Student: How does a nanobody grip a mostly helical surface where charged side chains, which are costly to pull out of water, lie among greasy ones? The target is a phosphate transport regulator from Bacillales.

Target sequence: MIFNRSKDSVFYHTLVEAASNIVEAMQLFRQNVETLQHKEDYAEKLKDLENKGDEFTHILIRELNSTFVTPMDREDIKELAIKLDDILDGVEACASRFVYYNVEKTTPYLMQFAELLEKVAEHLQEAFIALQKREFPTIQNLVVEINLVENQADRLMRQSVGSLFEEQKDPVELIKMKELYEKLEGVTDSAEDLADVLESVVMKYA

Starting nanobody: DVQLQESGGGLVQAGGSLRLSCAASGSTSGIWSMGWWRQAPGKEREFVARIDHRGNTYLADSVKGRFTISIDSAENTLALQMNRLKPEDTAVYYCFASDGLYYWGQGTQVTVSS

Predicted structure:
Amino acid sequence: MIFNRSKDSVFYHTLVEAASNIVEAMQLFRQNVETLQHKEDYAEKLKDLENKGDEFTHILIRELNSTFVTPMDREDIKELAIKLDDILDGVEACASRFVYYNVEKTTPYLMQFAELLEKVAEHLQEAFIALQKREFPTIQNLVVEINLVENQADRLMRQSVGSLFEEQKDPVELIKMKELYEKLEGVTDSAEDLADVLESVVMKYA
Amino acid sequence: DVQLQESGGGLVQAGGSLRLSCAASGSTSGIWSMGWWRQAPGKEREFVARIDHRGNTYLADSVKGRFTISIDSAENTLALQMNRLKPEDTAVYYCFASDGLYYWGQGTQVTVSS
């Protein structure tokens, strides 16, 4: 691979910016679920970040089409971009549901999911920064950390849904919250999928 | 696993102050945040305050300006300073610690009389 700083910089820089955008989204999501008293405003802000994420995806695809030698396999760049977008789409979808389901009260489970999402986003950002710097052992450690967060989210989803069936007396509220908890765990699944792609990339080039 | 023990609850007159403590023991190295939720009779648990591993604090709107959360990392002890207490602050206060999942204390009663 010919090391071309300007072309390689665009791909790595755009991936890092996309991951940083996800960190911002997860911070907004956490702020939203702390009270749920400004849910329309937060849903709008998260939609704006989802649109910004789409712009990063378009930049990556456009650069793939105009670049002869890329810093990694074209399919890996494309898959990284798709998975980054999936994470952001998922959290925006949850925030919009707080609005049209009219979810008025936060729960300890929503707060726990928000913490897990923020934690995994920080790990992903660090992983893309490490990828840009070619610090492959750092990426491998972060992949392990992301997998642990997904395991915690899966356990949390089971605990939260189980609690709904045991304690929730209003079946409409049960349906709303069950879907939300399942979707939030699904966002951590998407993060785990992205970590798997990163691990595959590291193994090709380490 | 993490074990949590709350203390400092009690009866106080409106306008008064109270300081809650929560001692954490066990496997505390992975704790990412700690804080307090409260539950009034017949109500669901309500978020009060949390502090994260970077020292950032977050308080519910209903207690901002009146409550302060802090941690003594040397003693693994969480504190909630509650000033200008109101009758609506009456609840069982639960300490939590989080490694991504919550560990709960047994709760301590705070009663604010008018």
């Amino acid at each position: 691979m010919i090391f071309n700083r300007s072309k390689d910089s665009v791909f790595y820089h755009t991936l890092v910016e996309a991951a940083s955008n996800i960190v911002e989204a997860m911070q907004l999501f956490r702020q939203n679920v702390e009270t749920l008293q400004h849910k329309e405003d937060y849903a709008e802000k998260l939609k704006d970040l989802e649109n910004k994420g789409d712009e990063f995806t378009h930049i990556l695809i456009r650069e793939l089409n105009s670049t002869f030698v890329t810093p990694m396999d074209r399919e890996d760049i494309k898959e990284l971009a798709i998975k980054l977008d999936d994470i952001l789409d998922g959290v925006e979808a949850c925030a919009s549901r707080f609005v049209y389901y009219n979810v008025e009260k936060t729960t300890p489970y929503l707060m726990q999911f928000a913490e897990l999402l923020e934690k995994v986003a920080e790990h992903l950002q660090e992983a893309f920064i490490a990828l840009q710097k070619r610090e492959f052992p750092t990426i491998q450690n972060l992949v392990v950390e992301i997998n642990l967060v997904e395991n915690q989210a899966d356990r949390l989803m089971r605990q939260s849904v189980g609690s709904l069936f045991e304690e929730q007396k209003d079946p409409v509220e049960l349906i709303k919250m069950k879907e939300l908890y399942e979707k939030l765990e699904g966002v951590t699944d998407s993060a785990e999928d992205l970590a798997d792609v990163l691990e595959s990339v590291v193994m090709k080039y380490a | 696993d993490v074990q949590l023990q709350e203390s400092g609850g009690g009866l106080v007159q409106a306008g008064g102050s109270l300081r809650l403590s929560c001692a954490a023991s066990g496997s505390t190295s992975g704790i990412w945040s700690m804080g307090w939720w409260r539950q009034a009779p017949g109500k669901e648990r309500e978020f009060v305050a949390r502090i994260d591993h970077r020292g950032n604090t977050y308080l519910a709107d209903s207690v901002k300006g009146r409550f302060t959360i802090s941690i003594d990392s040397a003693e693994n002890t969480l504190a909630l300073q509650m000033n200008r207490l109101k009758p609506e602050d009456t609840a069982v206060y639960y300490c939590f610690a989080s490694d991504g999942l919550y560990y709960w204390g047994q709760g301590t009663q705070v009663t604010v009389s008018s």

Tutor: It has to replace the water it displaces with suitable partners. All structures and outcomes here are computed, so treat them as plausible estimates rather than measurements. Numbering is sequential along each chain, not by an antibody scheme.

Student: What does the first step, S33T/D99N in the binder's CDR1 and CDR3, do?

Tutor: Predicted binding is greatly reduced. Binder Ser33 hydrogen-bonds to target Glu115, which threonine only grazes. Position 99 keeps its backbone bond to target Gln152 but loses the one to Lys119. Either swap could be responsible, and neither is kept.

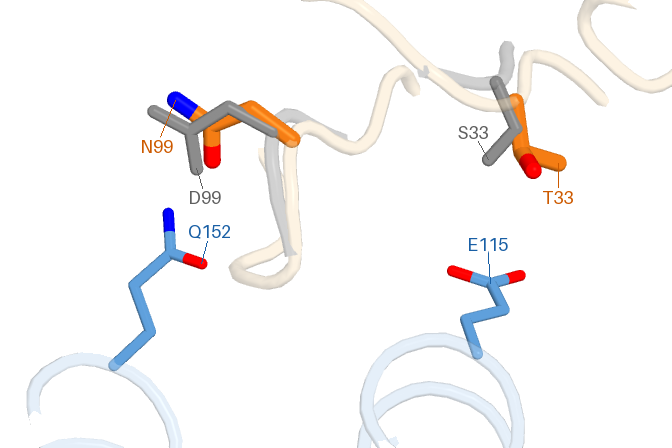
S33T/D99N near target Glu115 and Gln152, with old side chains gray, new ones orange and target residues blue. Only one of the repeated predictions is pictured each time, with dashes for its possible hydrogen bonds; the discussion ignores those that don't recur across predictions.

Student: And Y58S/G100Y, in CDR2 and CDR3?

Tutor: The pair is expected to help, giving the best design so far. Binder Ser58 trades ring packing for hydrogen bonds to target Arg30 and Glu34. Where glycine offers little, Tyr100 lies against target Lys119, Leu148 and Val149 and hydrogen-bonds to Glu145. Covering that greasy patch plausibly helps, though the swaps aren't separated.

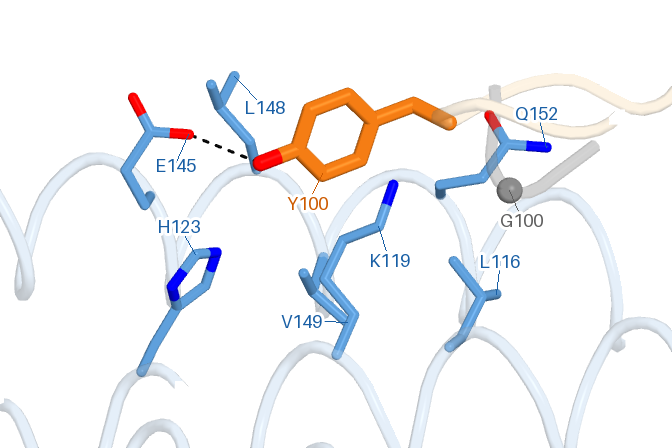
G100Y amid target Leu116, Lys119, Glu145, Leu148, Val149 and Gln152.

Student: What about W32R, in CDR1?

Tutor: It is predicted to be very damaging. The tryptophan rests on target Glu115, Glu118, Lys119 and Glu122. Arginine finds no lasting partner despite those acids, the pose shifts, and binder Ser33 and Arg54 lose their polar links. Opposite charge apparently cannot replace a broad ring here.

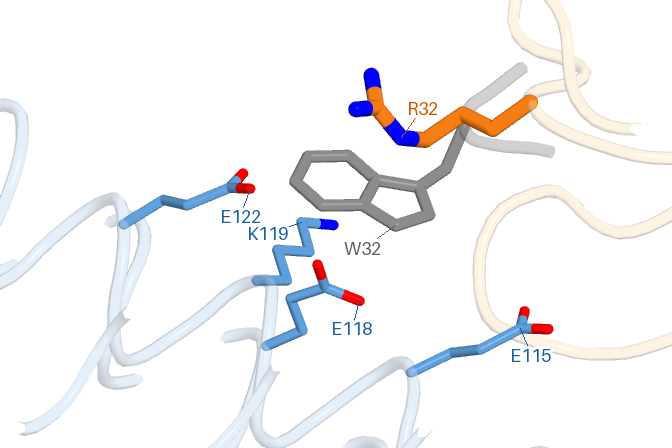
W32R beside target Glu115, Glu118, Lys119 and Glu122.

Student: How does F96L, in CDR3, fare?

Tutor: This is expected to be a weaker binder. Phenylalanine only brushes target Glu115, and leucine has no consistent contact. Binder Arg50 comes off target Met111, but the contacts don't clearly explain the result.

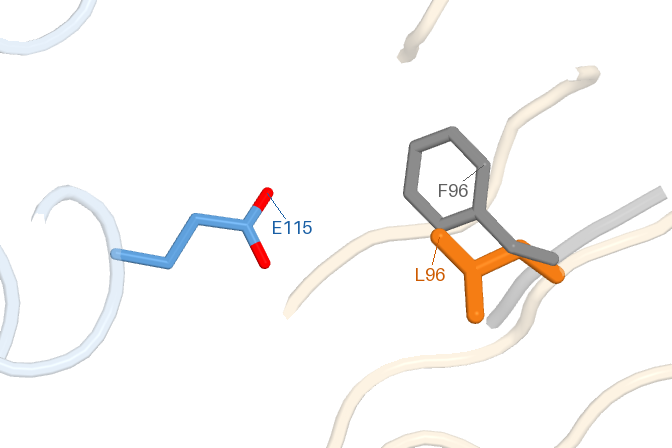
F96L near target Glu115.

Student: And Y102T, further along CDR3?

Tutor: Predicted binding is reduced. Both side chains lean on target Gln112, but binder Ser98 loses its hydrogen bond to target Glu115. Perhaps the ring helps position the surrounding loop.

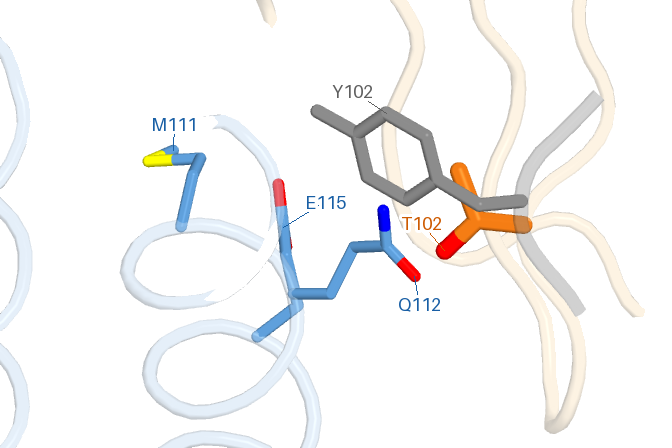
Y102T with target Met111, Gln112 and Glu115.

Student: What happens with F96V?

Tutor: It is computed to be favorable and is carried forward. Valine has no persistent target contact, yet binder Tyr100, Leu101 and Tyr102 gain packing on target Leu116, Leu156 and Pro108, respectively. Since leucine is expected to hurt, removing the ring isn't enough; valine's short, branched shape may let CDR3 settle.

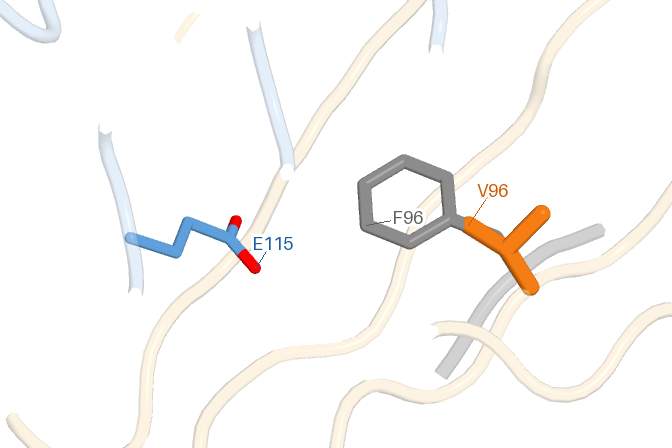
F96V near target Glu115.

Student: And D99E, in the same loop?

Tutor: Predicted binding is improved, so this becomes the best design so far. Aspartate by now only skims target Lys119, whereas glutamate makes a backbone hydrogen bond to it. The charge is the same, which suggests an effect of loop geometry.

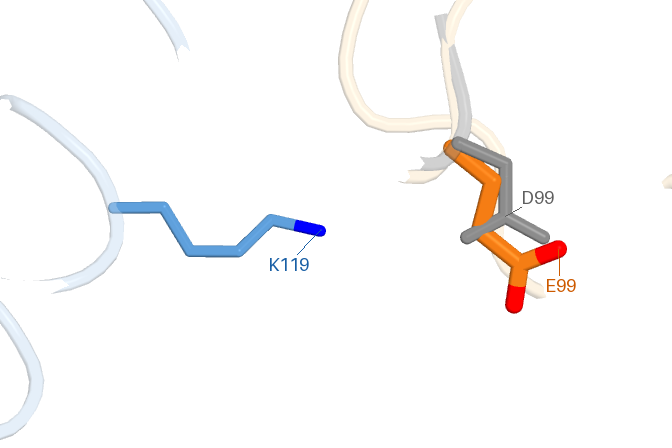
D99E beside target Lys119.

Student: What does S58F/Y100G do?

Tutor: It is expected to hurt badly. Binder Phe58 packs against target Arg30 and Glu34 but gives up the hydrogen bond to Glu34. Glycine forfeits the tyrosine's packing across the target's Leu116, Leu148 and Val149 patch, plus its bond to Glu145. That loss looks important, but both positions again change together.

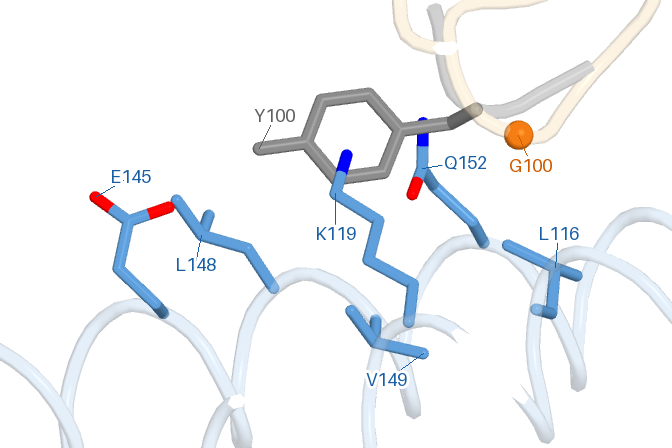
Y100G amid target Leu116, Lys119, Glu145, Leu148, Val149 and Gln152.

Student: How about R54Y, in CDR2?

Tutor: Predicted binding is essentially unchanged. A salt bridge to target Glu122 becomes a hydrogen bond and packing with the same residue, apparently an even trade. The binder keeps Arg54.

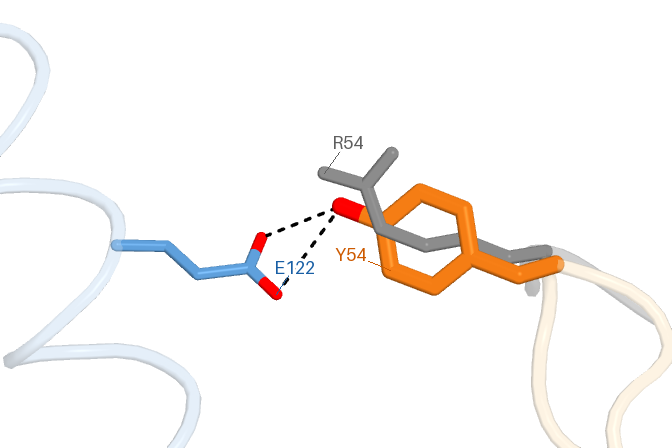
R54Y beside target Glu122.

Student: And R50Y, also in CDR2?

Tutor: It is predicted to be tolerated, but isn't adopted. Arginine forms salt bridges with target Glu34 and Glu115 while sitting near the like-charged Arg30. Tyrosine instead packs against target Arg30, Met111 and Glu115. Added packing and less repulsion may offset the lost bridges.

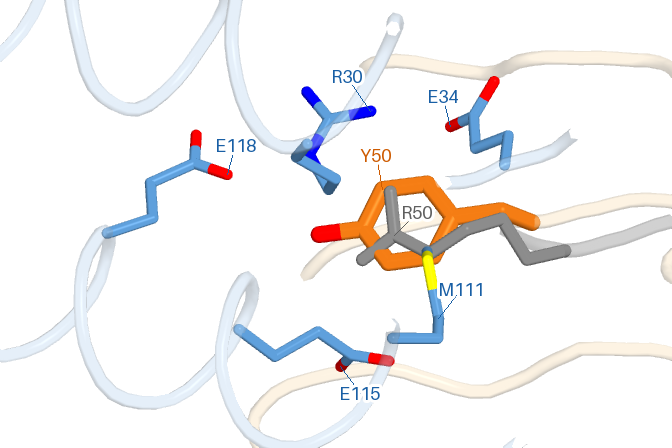
R50Y among target Arg30, Glu34, Met111, Glu115 and Glu118.

Student: What comes of E99A/Y102R?

Tutor: This step is computed to be highly unfavorable. Beforehand, binder Glu99 has its backbone bond to target Lys119, and binder Tyr102 sits against target Pro108 and Gln112. The variant cannot be placed reliably on the target, so there are no new contacts to interpret.

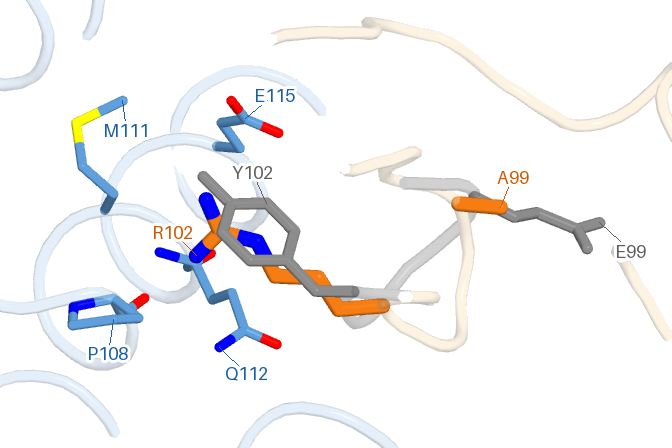
E99A/Y102R overlaid on the earlier design's pose, with target Pro108, Met111, Gln112 and Glu115.

Student: And H53Y, in CDR2?

Tutor: Predicted binding stays about level, and histidine remains. It hardly reaches target Glu122, while tyrosine hydrogen-bonds to it. Such a bond may do little more than replace one with water.

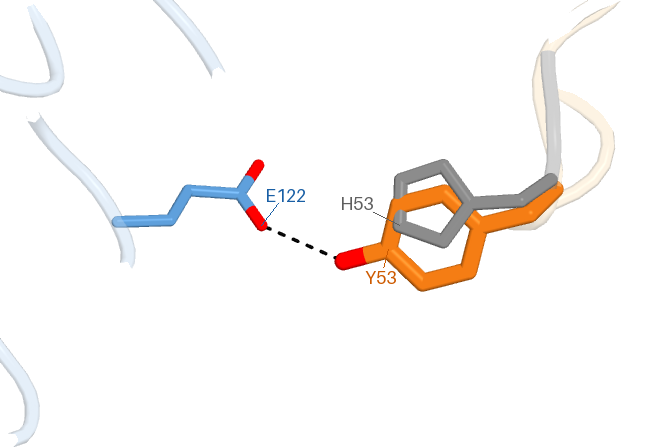
H53Y beside target Glu122.

Student: What does W32Y do?

Tutor: The swap is predicted to be tolerated, though not carried forward. Tryptophan now lies on target Lys119 and Glu122; tyrosine lies on Glu115 and Lys119 and hydrogen-bonds to Glu118 and Glu122. Either ring seems able to cover the hydrocarbon stem of that lysine.

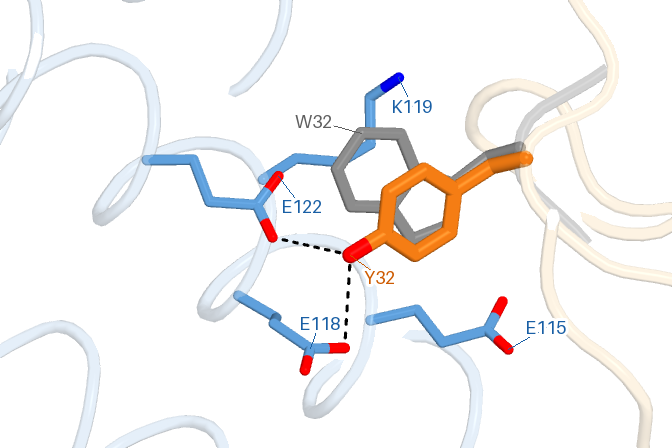
W32Y with target Glu115, Glu118, Lys119 and Glu122.

Student: And R50S/L101Q, across CDR2 and CDR3?

Tutor: That is expected to be a much weaker binder. Serine hydrogen-bonds to target Arg30 but loses both salt bridges. Glutamine gives up leucine's packing on target Gln152 and Leu156 for glancing contacts. Both swaps thin the interface, so the blame can't be assigned.

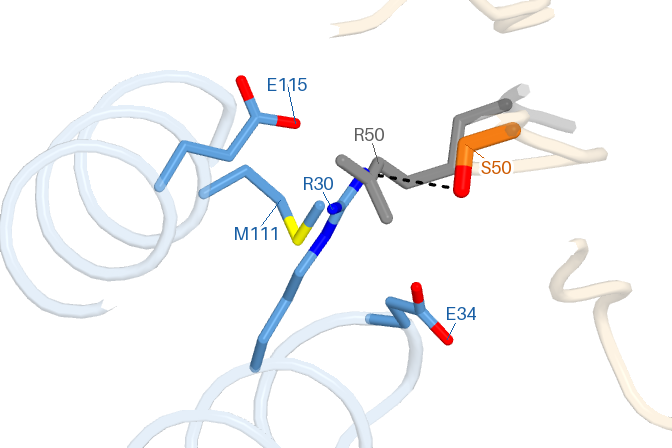
R50S among target Arg30, Glu34, Met111 and Glu115.

Student: How does R54T/S98T turn out?

Tutor: It is computed to be roughly neutral and isn't kept. Binder Thr54 loses the salt bridge to target Glu122, and binder Thr98 touches target Glu115 without serine's hydrogen bond. Neither polar link looks indispensable, although the swaps could be compensating for each other.

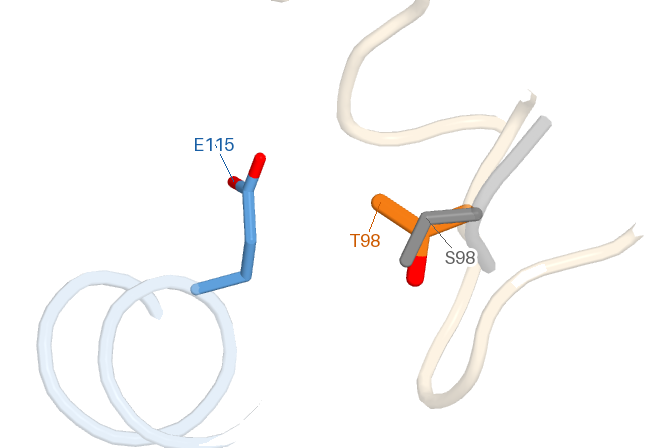
S98T beside target Glu115.

Student: What about Y102L?

Tutor: Predicted binding is sharply reduced. Leucine still meets target Gln112, but the backbone bond to it and the packing on Pro108 disappear. Binder Tyr100 and Leu101 also come off target Leu116 and Leu156. As with threonine, losing the ring seems to disturb neighbors, and greasiness is no substitute.

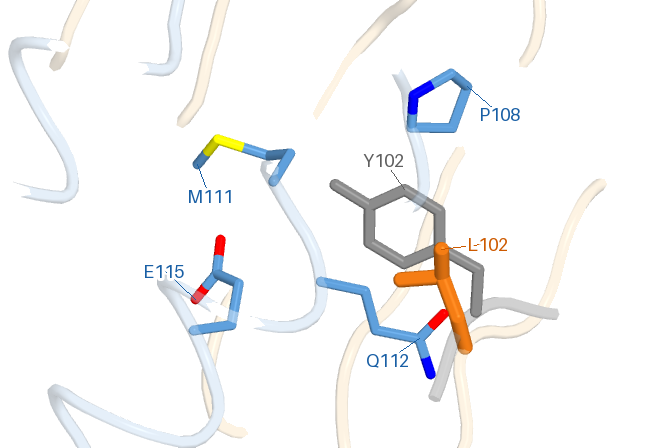
Y102L with target Pro108, Met111, Gln112 and Glu115.

Student: And W32V?

Tutor: It is expected to hurt. Valine scarcely reaches target Lys119, whereas tryptophan covers both Lys119 and Glu122. Together with the arginine and tyrosine swaps, this points to a preference for an aromatic ring.

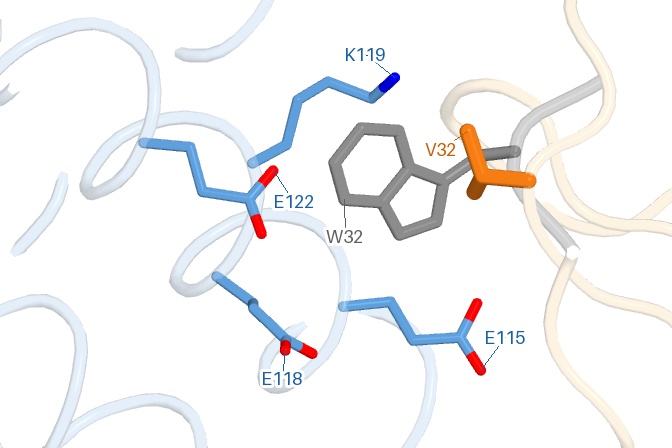
W32V near target Glu115, Glu118, Lys119 and Glu122.

Student: What does S98F/Y102R do?

Tutor: It is predicted to be severely damaging. Phenylalanine trades serine's hydrogen bond for packing on target Gln112, Glu115 and Leu116. Arginine gains a salt bridge to target Glu115 but leaves Pro108. Meanwhile binder Trp37, Tyr100 and Leu101 each lose some packing, so the new contacts may come at the cost of the wider fit.

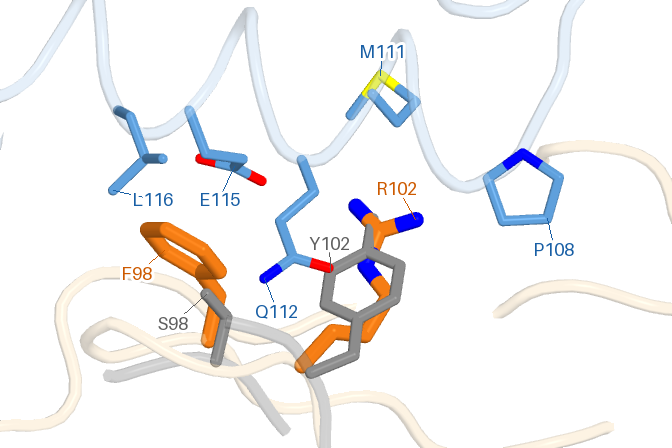
S98F/Y102R among target Pro108, Met111, Gln112, Glu115 and Leu116.

Student: Which design comes out best overall?

Tutor: The one carrying Y58S/F96V/D99E/G100Y. It is expected to be a much stronger binder than the start, and its interface is modelled with confidence.

Final sequence: DVQLQESGGGLVQAGGSLRLSCAASGSTSGIWSMGWWRQAPGKEREFVARIDHRGNTSLADSVKGRFTISIDSAENTLALQMNRLKPEDTAVYYCVASEYLYYWGQGTQVTVSS

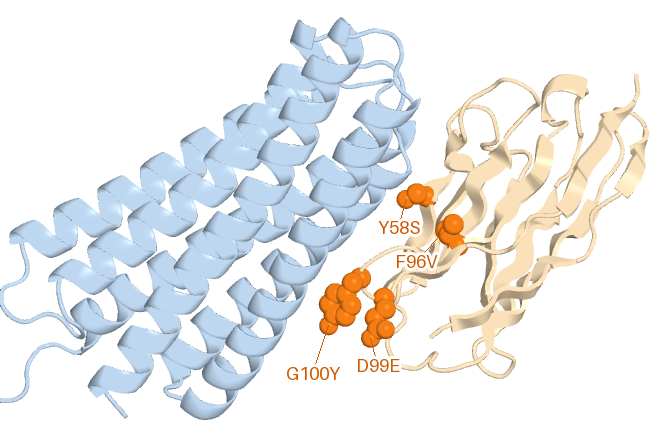
The final complex, with the target pale blue, the binder pale orange and side chains that differ from the start as orange spheres.

Student: So what does this target want from a binder?

Tutor: The predictions favor three well-placed binder rings: tryptophan or tyrosine at 32 over target Lys119, tyrosine at 102 against target Pro108 and Gln112, and tyrosine at 100 across target Leu148 and Val149, reaching Glu145. The case for binder Tyr100 comes only alongside Ser58. They also favor valine at 96 and glutamate at 99, probably for shaping CDR3.

In the modelled interface, binder Leu101 covers target Leu156, framework Trp37 and Trp104 meet target Pro108, and binder Ser33 and Ser98 hydrogen-bond to target Glu115, though none is varied alone. Binder position 50 accepts arginine or tyrosine, and 53 and 54 look permissive.

The predictions argue against non-aromatic residues at 32 or 102, leucine at 96, and adding a positive charge at the expense of a ring merely because target acids lie nearby.